How do you hold on to a surface that is both greasy and positively charged? The chosen site on the growth inhibitor PemK, from Pseudonocardiales, puts isoleucine, methionine and tyrosine among a group of arginines, so a binder has to negotiate with both kinds of chemistry at once.

The target sequence: MRRGELWRSPSSIRDRVVLLVTSQTLIDQGVTMLYAVEATADDPGPSLLTIPVLVAGQQHWLNIQRGLTRVYRGNLTESYGMAGPAVLEQLDALLRVALDL

The starting design, a 90-residue minibinder: HKLTPAQAEEYLRIIREIVRVFERELERLERHPGALELSDEAVKALVGLDEAEEVVPLEGYPEEVAREYRRAARLLEEAERRVRAARAAA

This is the structural model for those sequences.
Amino acid sequence: MRRGELWRSPSSIRDRVVLLVTSQTLIDQGVTMLYAVEATADDPGPSLLTIPVLVAGQQHWLNIQRGLTRVYRGNLTESYGMAGPAVLEQLDALLRVALDL
Amino acid sequence: HKLTPAQAEEYLRIIREIVRVFERELERLERHPGALELSDEAVKALVGLDEAEEVVPLEGYPEEVAREYRRAARLLEEAERRVRAARAAA
């Protein structure tokens, strides 16, 4: 489990795909609550706060406008692997701007 | 955007279970006032509460469902406050 990895996070309410943004140090320590950005299959339309990403070869979008979401580690069932380096670089840039870092 | 009647029944059941989880969590924190983290069960429940509002905003809930949601949110806030206090004292 790595920062920048795409995971399926099913629950009784939602079946989400999320990109982990919690630091690798905390992930390695086994923290139960993780922070992520949701990747949705529904095209949100043009926005400065969305990033296209492939999830198992299917077009998804990271939507930072809705902010970070909390994820229960125990709900993560399937890894889709690392988001590409271009996606991760774009995500980091948008998070810095959105959070004034 | 509003919950349908079928969704409202389902949400009411789920949110009431989340309330029970948070009530048990506060009892646990009372017995273990030095606890530095929420339990796994409580983390799963708070994520469920987040997900419910992401599907349909609270404004779209029937009053009975919204009332239970607000009760769950208050219990969670109290549990989080106790953990923060324990961490500050550690």

On the target, strands supply Arg16, Met33, Arg70, Val71 and Tyr72, while loops supply Ser11 through Arg14 and Thr32. The binder meets them mainly with its second helix. Every structure and outcome here comes from computation, and no affinity has been measured. Each step edits the incumbent, the best design so far, and is compared with it.

Step 1 is Lys44Val, in the binder's second helix, and predicted affinity decreases sharply. The lysine lies against the target's Tyr72, whereas the variant finds no dependable binding arrangement. Lysine offers an aromatic ring a long hydrocarbon stem and a positive tip, and valine may miss either feature.

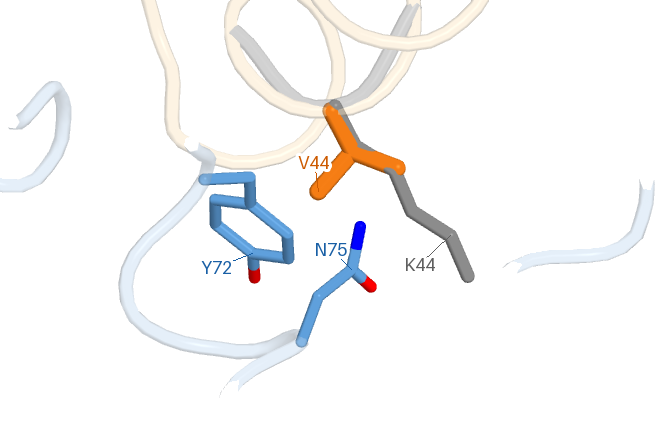
Lys44Val overlaid on the earlier pose near the target's Tyr72 and Asn75, with the old side chain gray, the new one orange and target residues blue. Dashes in these pictures mark polar contacts in a single prediction; the text counts only contacts that most of the models share.

Step 2 combines Lys44Glu with Glu54Ile, for a large decrease in predicted affinity. One edit reverses the charge beside the target's Tyr72. The other removes an acid that forms salt bridges with the target's Arg14 and Arg16 and a hydrogen bond to Thr69. Either could explain why the modelled complex becomes uncertain.

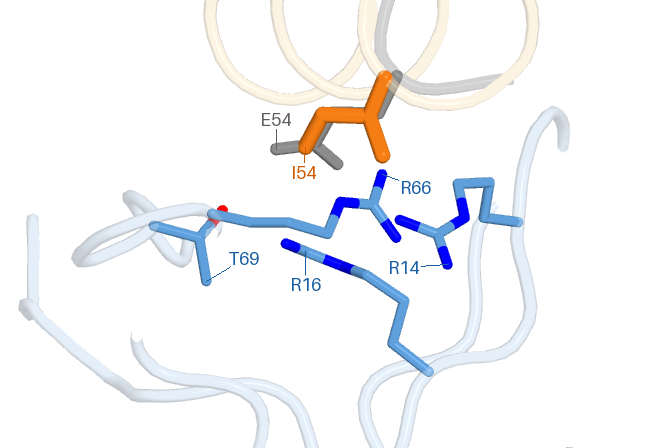
Glu54Ile overlaid on the earlier pose, with the target's Arg14, Arg16, Arg66 and Thr69.

With Leu46Asn in step 3, predicted affinity decreases steeply. This second-helix leucine rests against the target's Met33 and Arg70, and the variant cannot be placed reliably. A polar amide is probably a poor partner for methionine and for the greasy stem of arginine.

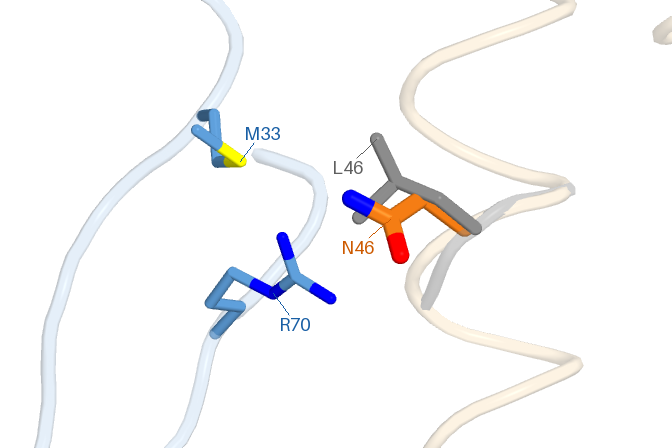
Leu46Asn on the earlier pose, beside the target's Met33 and Arg70.

Step 4 tries Lys44Ala, and predicted affinity decreases greatly, leaving the docking in doubt. Alanine's methyl group is unlikely to cover the target's Tyr72 as lysine does. Since so small a residue can hardly cause crowding, the result suggests that lysine contributes something of its own.

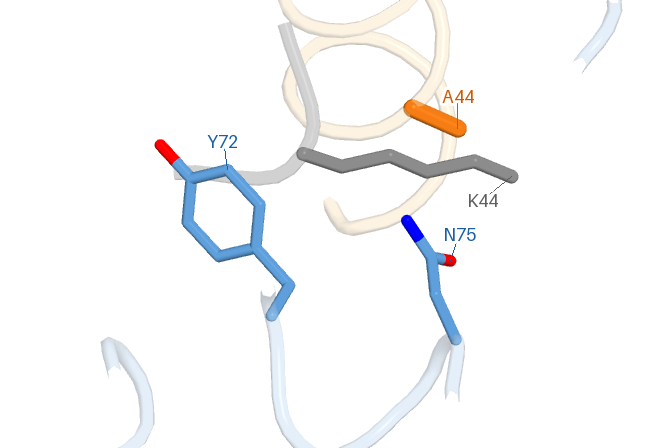
Lys44Ala near the target's Tyr72 and Asn75.

Glu51Met, in step 5, brings a large decrease in predicted affinity. From the second helix, the glutamate hydrogen-bonds to the target's Ser11, forms a salt bridge with Arg16 and leans on Ile13 and Arg14. Methionine has similar reach but cannot reproduce that polar chemistry, which may be why no convincing complex emerges.

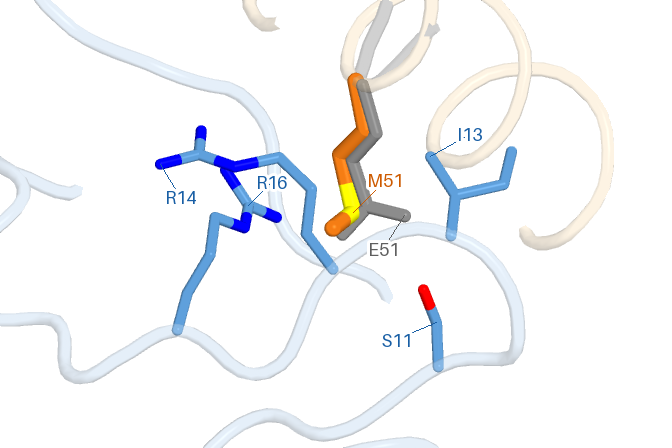
Glu51Met on the earlier pose, among the target's Ser11, Ile13, Arg14 and Arg16.

In step 6, Asp50Ser decreases predicted affinity by a wide margin. The aspartate, also on the second helix, pairs with the target's Arg70. Serine is shorter and neutral, so the unsettled binding mode plausibly reflects the loss of that salt bridge.

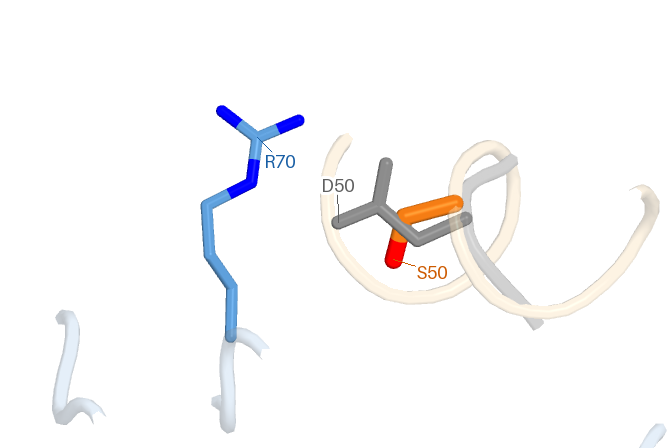
Asp50Ser on the earlier pose, facing the target's Arg70.

Step 7 makes Val43Glu, and predicted affinity decreases drastically. The valine nestles among the target's Thr32, Met33 and Tyr72, while the variant has no trustworthy placement. An acid might seem attractive against an arginine-rich site, but here it would probably give up water without gaining a positive partner.

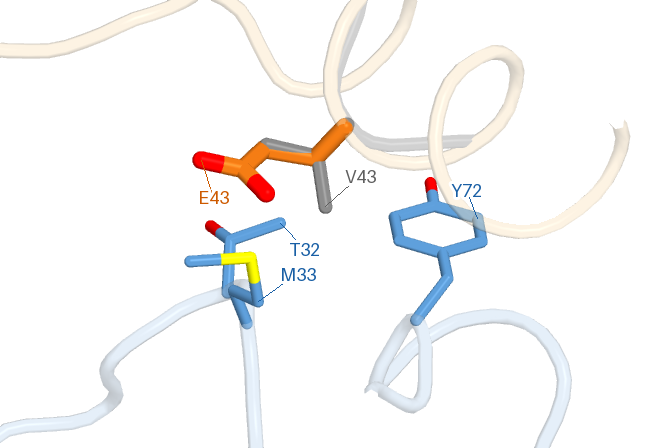
Val43Glu on the earlier pose, with the target's Thr32, Met33 and Tyr72.

Lys44Ile follows in step 8, with a large decrease in predicted affinity and no well-defined complex. Isoleucine offers the target's Tyr72 more hydrocarbon than valine does, yet that is apparently no substitute for lysine's reach or charge.

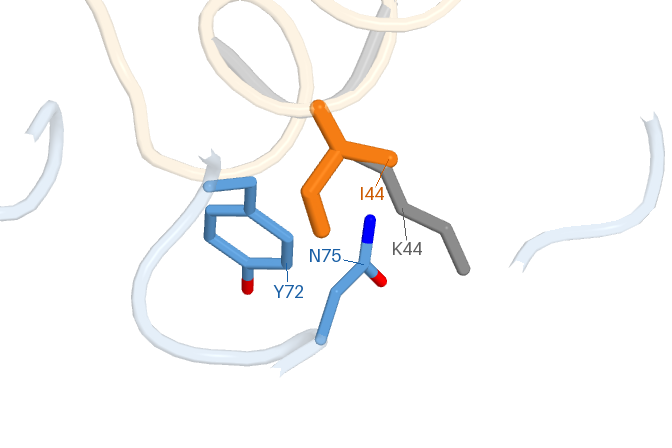
Lys44Ile on the earlier pose, near the target's Tyr72 and Asn75.

Step 9 is Val43Ile, and predicted affinity increases. Isoleucine keeps valine's contacts with the target's Thr32 and Met33, though it loses the one with Tyr72. Elsewhere, the binder's Tyr11 comes to rest on the target's Ile13. The extra carbon may fill the nonpolar patch better or subtly reseat the binder. This design becomes the incumbent.

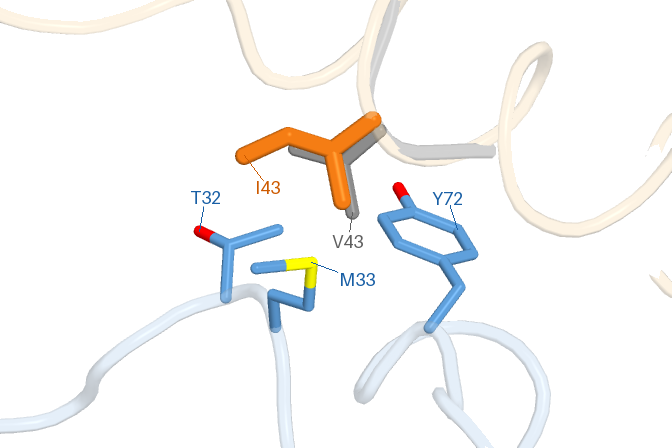
Val43Ile beside the target's Thr32, Met33 and Tyr72.

Step 10 pairs Glu10Tyr in the first helix with Glu80Trp in the third, and predicted affinity decreases sharply. In the incumbent, these glutamates only graze the target's Ser12 and Arg70, respectively. Such light contacts do not explain why the docking turns unreliable. Added bulk or lost negative charge could be responsible, at either position.

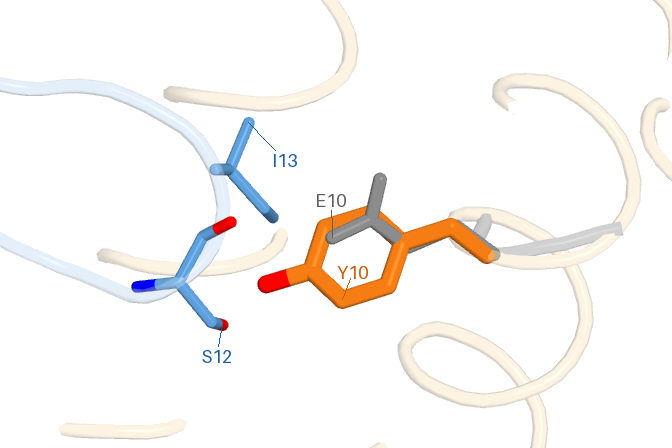
Glu10Tyr on the earlier pose, near the target's Ser12 and Ile13.

Glu51Gln, in step 11, decreases predicted affinity severely, and the complex is poorly determined. Glutamine has nearly glutamate's shape and can still make hydrogen bonds, but it cannot form the salt bridge to the target's Arg16. Together with the methionine result, this points to the charge as the feature that matters.

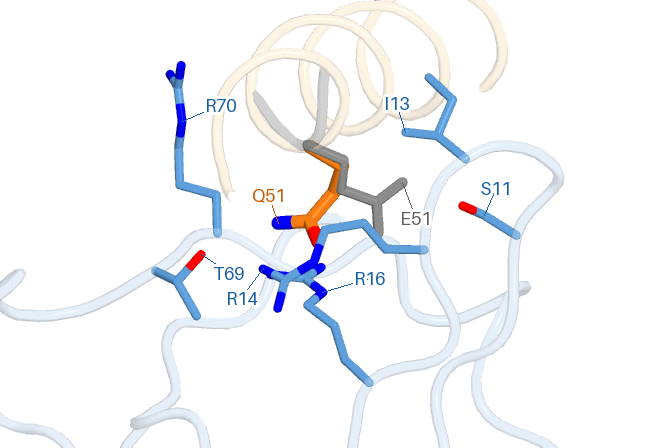
Glu51Gln on the earlier pose, with the target's Ser11, Ile13, Arg14 and Arg16.

For Val55Tyr in step 12, the decrease in predicted affinity is large. This second-helix valine sits against the target's Arg14. Tyrosine can stack well with arginine, but the variant yields no credible arrangement, perhaps because the ring needs more room than this spot allows.

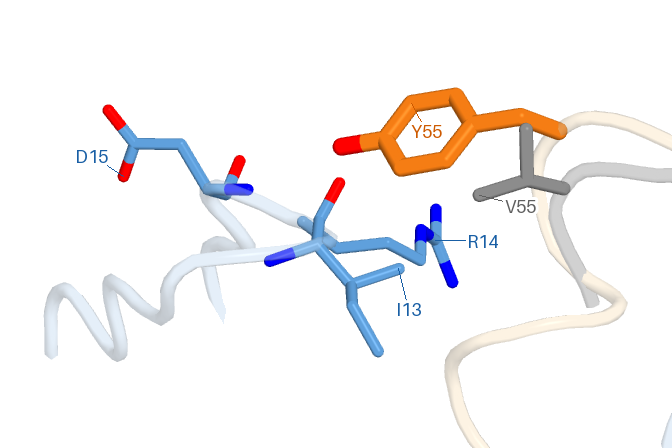
Val55Tyr on the earlier pose, beside the target's Ile13, Arg14 and Asp15.

Step 13 brings Ile14Leu in the first helix and Gly48Ile in the second, and predicted affinity decreases. Both new side chains touch the target's Ile13, which the old isoleucine also contacts and the glycine merely brushes. The binder's Ile43 and Leu46 even pick up contacts with the target's Tyr72 and Met33, respectively. Those contacts do not account for the decline, and neither edit can be singled out.

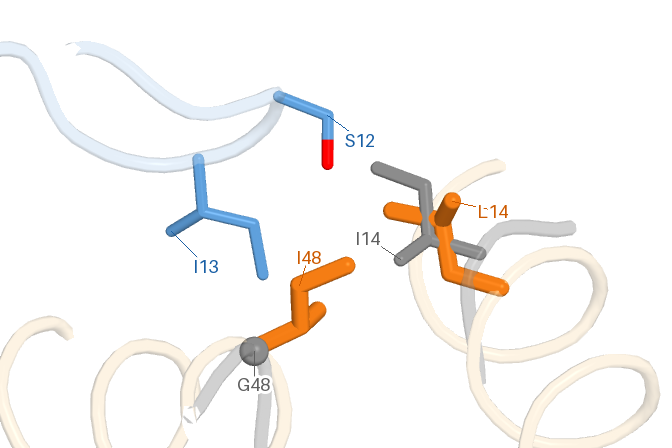
Ile14Leu and Gly48Ile, with the target's Ser12 and Ile13.

With Gly48Leu in step 14, predicted affinity increases. Leucine puts a real nonpolar surface against the target's Ile13, and it also suits a helix better than glycine does. These benefits seem to outweigh the loss of the binder's Tyr11 contact with that same residue, and of the salt bridge from its Glu54 to the target's Arg16. Leu48 joins Ile43 in the incumbent.

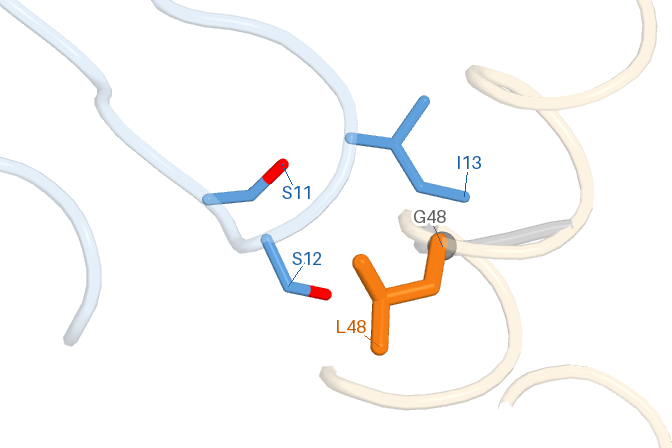
Gly48Leu next to the target's Ser11, Ser12 and Ile13.

Step 15 tries Leu48Val with Glu54Gln. Predicted affinity decreases greatly, and the binding mode becomes doubtful. Valine has less reach toward the target's Ile13, while glutamine gives up the charge that pairs with the target's Arg14. Either change could be costly.

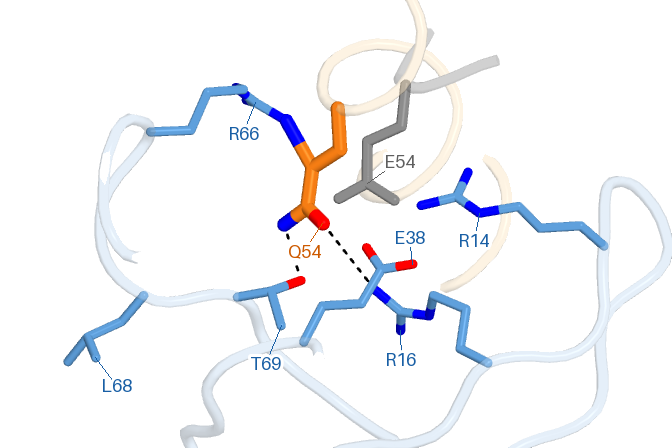
Glu54Gln among the target's Arg14, Arg16, Glu38 and Thr69.

Lys44Leu, in step 16, produces a steep decrease in predicted affinity, with no secure placement. Unlike valine and isoleucine, leucine is comfortable in a helix, so branching near the backbone is unlikely to be the whole story. What all the replacements lack is lysine's long, positively tipped chain beside the target's Tyr72.

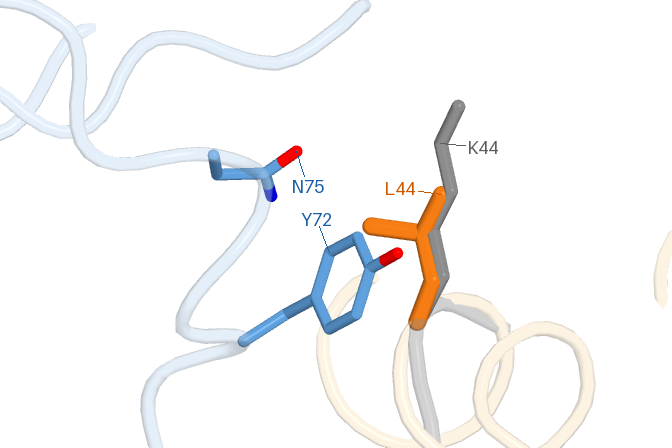
Lys44Leu on the earlier pose, near the target's Tyr72 and Asn75.

In step 17, Val47Asp and Val83Ala together decrease predicted affinity sharply. The binder's Val47 lies across the target's Arg70, Val71 and Tyr72, while Val83, in the third helix, has no lasting contact with the target. Burying a charge against that strand is the likelier reason the complex loses definition, though the alanine could also disturb the binder's own fold.

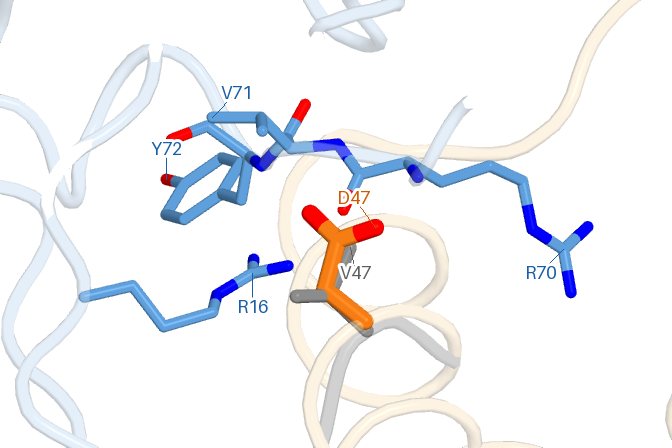
Val47Asp on the earlier pose, with the target's Arg16, Arg70, Val71 and Tyr72.

Step 18 combines Glu10Lys with Glu54Asp, and predicted affinity increases. Where Glu10 has no consistent partner, lysine hydrogen-bonds to the backbone of the target's Ser12. The shorter Asp54 keeps the salt bridge to the target's Arg14 and gives up the hydrogen bond to Thr69, but it also no longer sits close to the target's like-charged Glu38. The new bond, the eased repulsion or both may help. Both edits enter the incumbent.

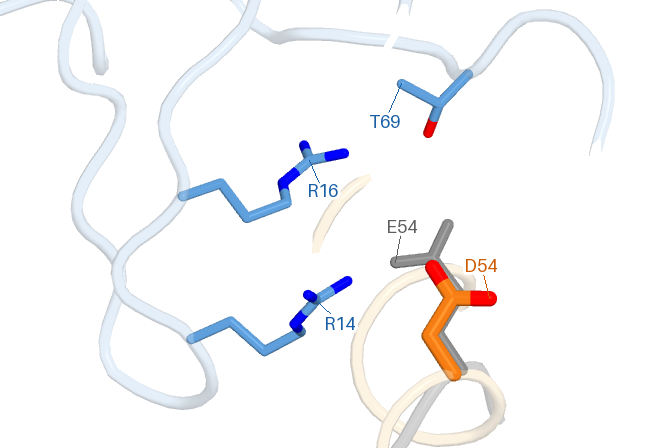
Glu54Asp with the target's Arg14, Arg16 and Thr69.

Step 19 is Asp50Gln, and predicted affinity decreases. Glutamine trades the salt bridge with the target's Arg70 for hydrogen bonds to that residue's backbone and to Thr69. These may soften the loss relative to the serine variant, but they do not appear to replace the charge pair. Asp50 stays.

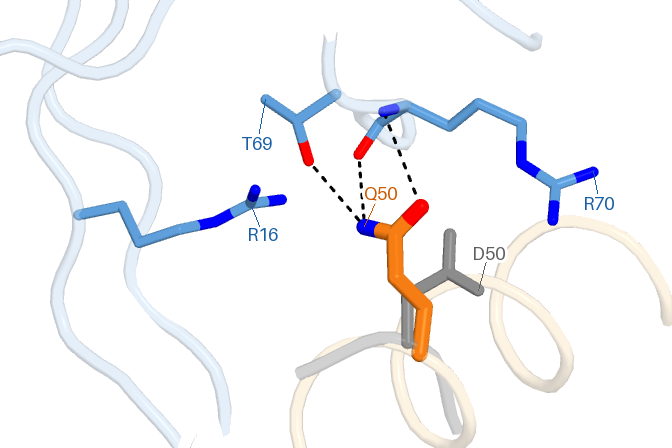
Asp50Gln beside the target's Arg16, Thr69 and Arg70.

The best design overall is the one from step 18, carrying Glu10Lys, Val43Ile, Gly48Leu and Glu54Asp. Its predicted affinity is far higher than the starting design's, and its interface is modelled with confidence.

The final sequence: HKLTPAQAEKYLRIIREIVRVFERELERLERHPGALELSDEAIKALVLLDEAEDVVPLEGYPEEVAREYRRAARLLEEAERRVRAARAAA

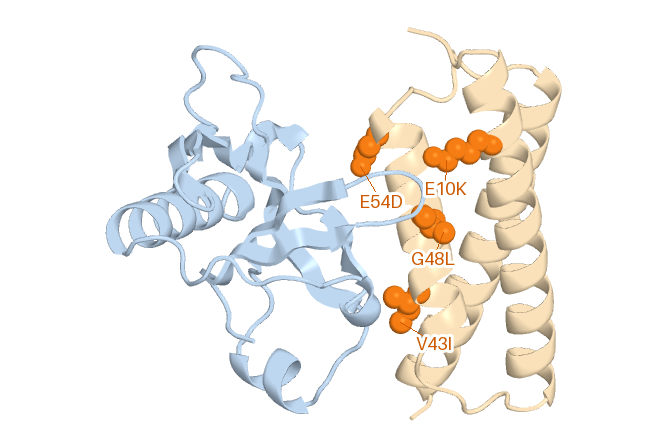
The whole final complex, with the target pale blue, the binder pale orange and the side chains that differ from the start as orange spheres.

For this target, the predictions favor a helix that matches each patch with its own chemistry. The binder's Ile43, Leu46 and Val47 provide nonpolar cover for the target's Thr32, Met33 and the strand from Arg70 to Tyr72. The binder's Leu48, joined by Tyr11 and Ile14, gathers around the target's Ile13. Lysine is preferred at binder position 44, against the target's Tyr72, and compact valine at 55, against the target's Arg14.

Acids belong where they meet the target's arginines: the binder's Asp50 and Glu80 at Arg70, Glu51 at Arg16, and Asp54 at Arg14. At the edges, the binder's Asp40 hydrogen-bonds to the target's Thr32, and its Lys10 to the backbone of Ser12, although Lys10 and Asp54 are supported only as a pair.

The predictions argue against neutralizing binder positions 50 and 51, putting polar or charged groups into the nonpolar row at 43, 46 and probably 47, swapping Lys44 for a plain hydrocarbon, or placing a bulky ring at 55. They favor modest additions of nonpolar surface, with the charged partners of the target's arginines kept in place.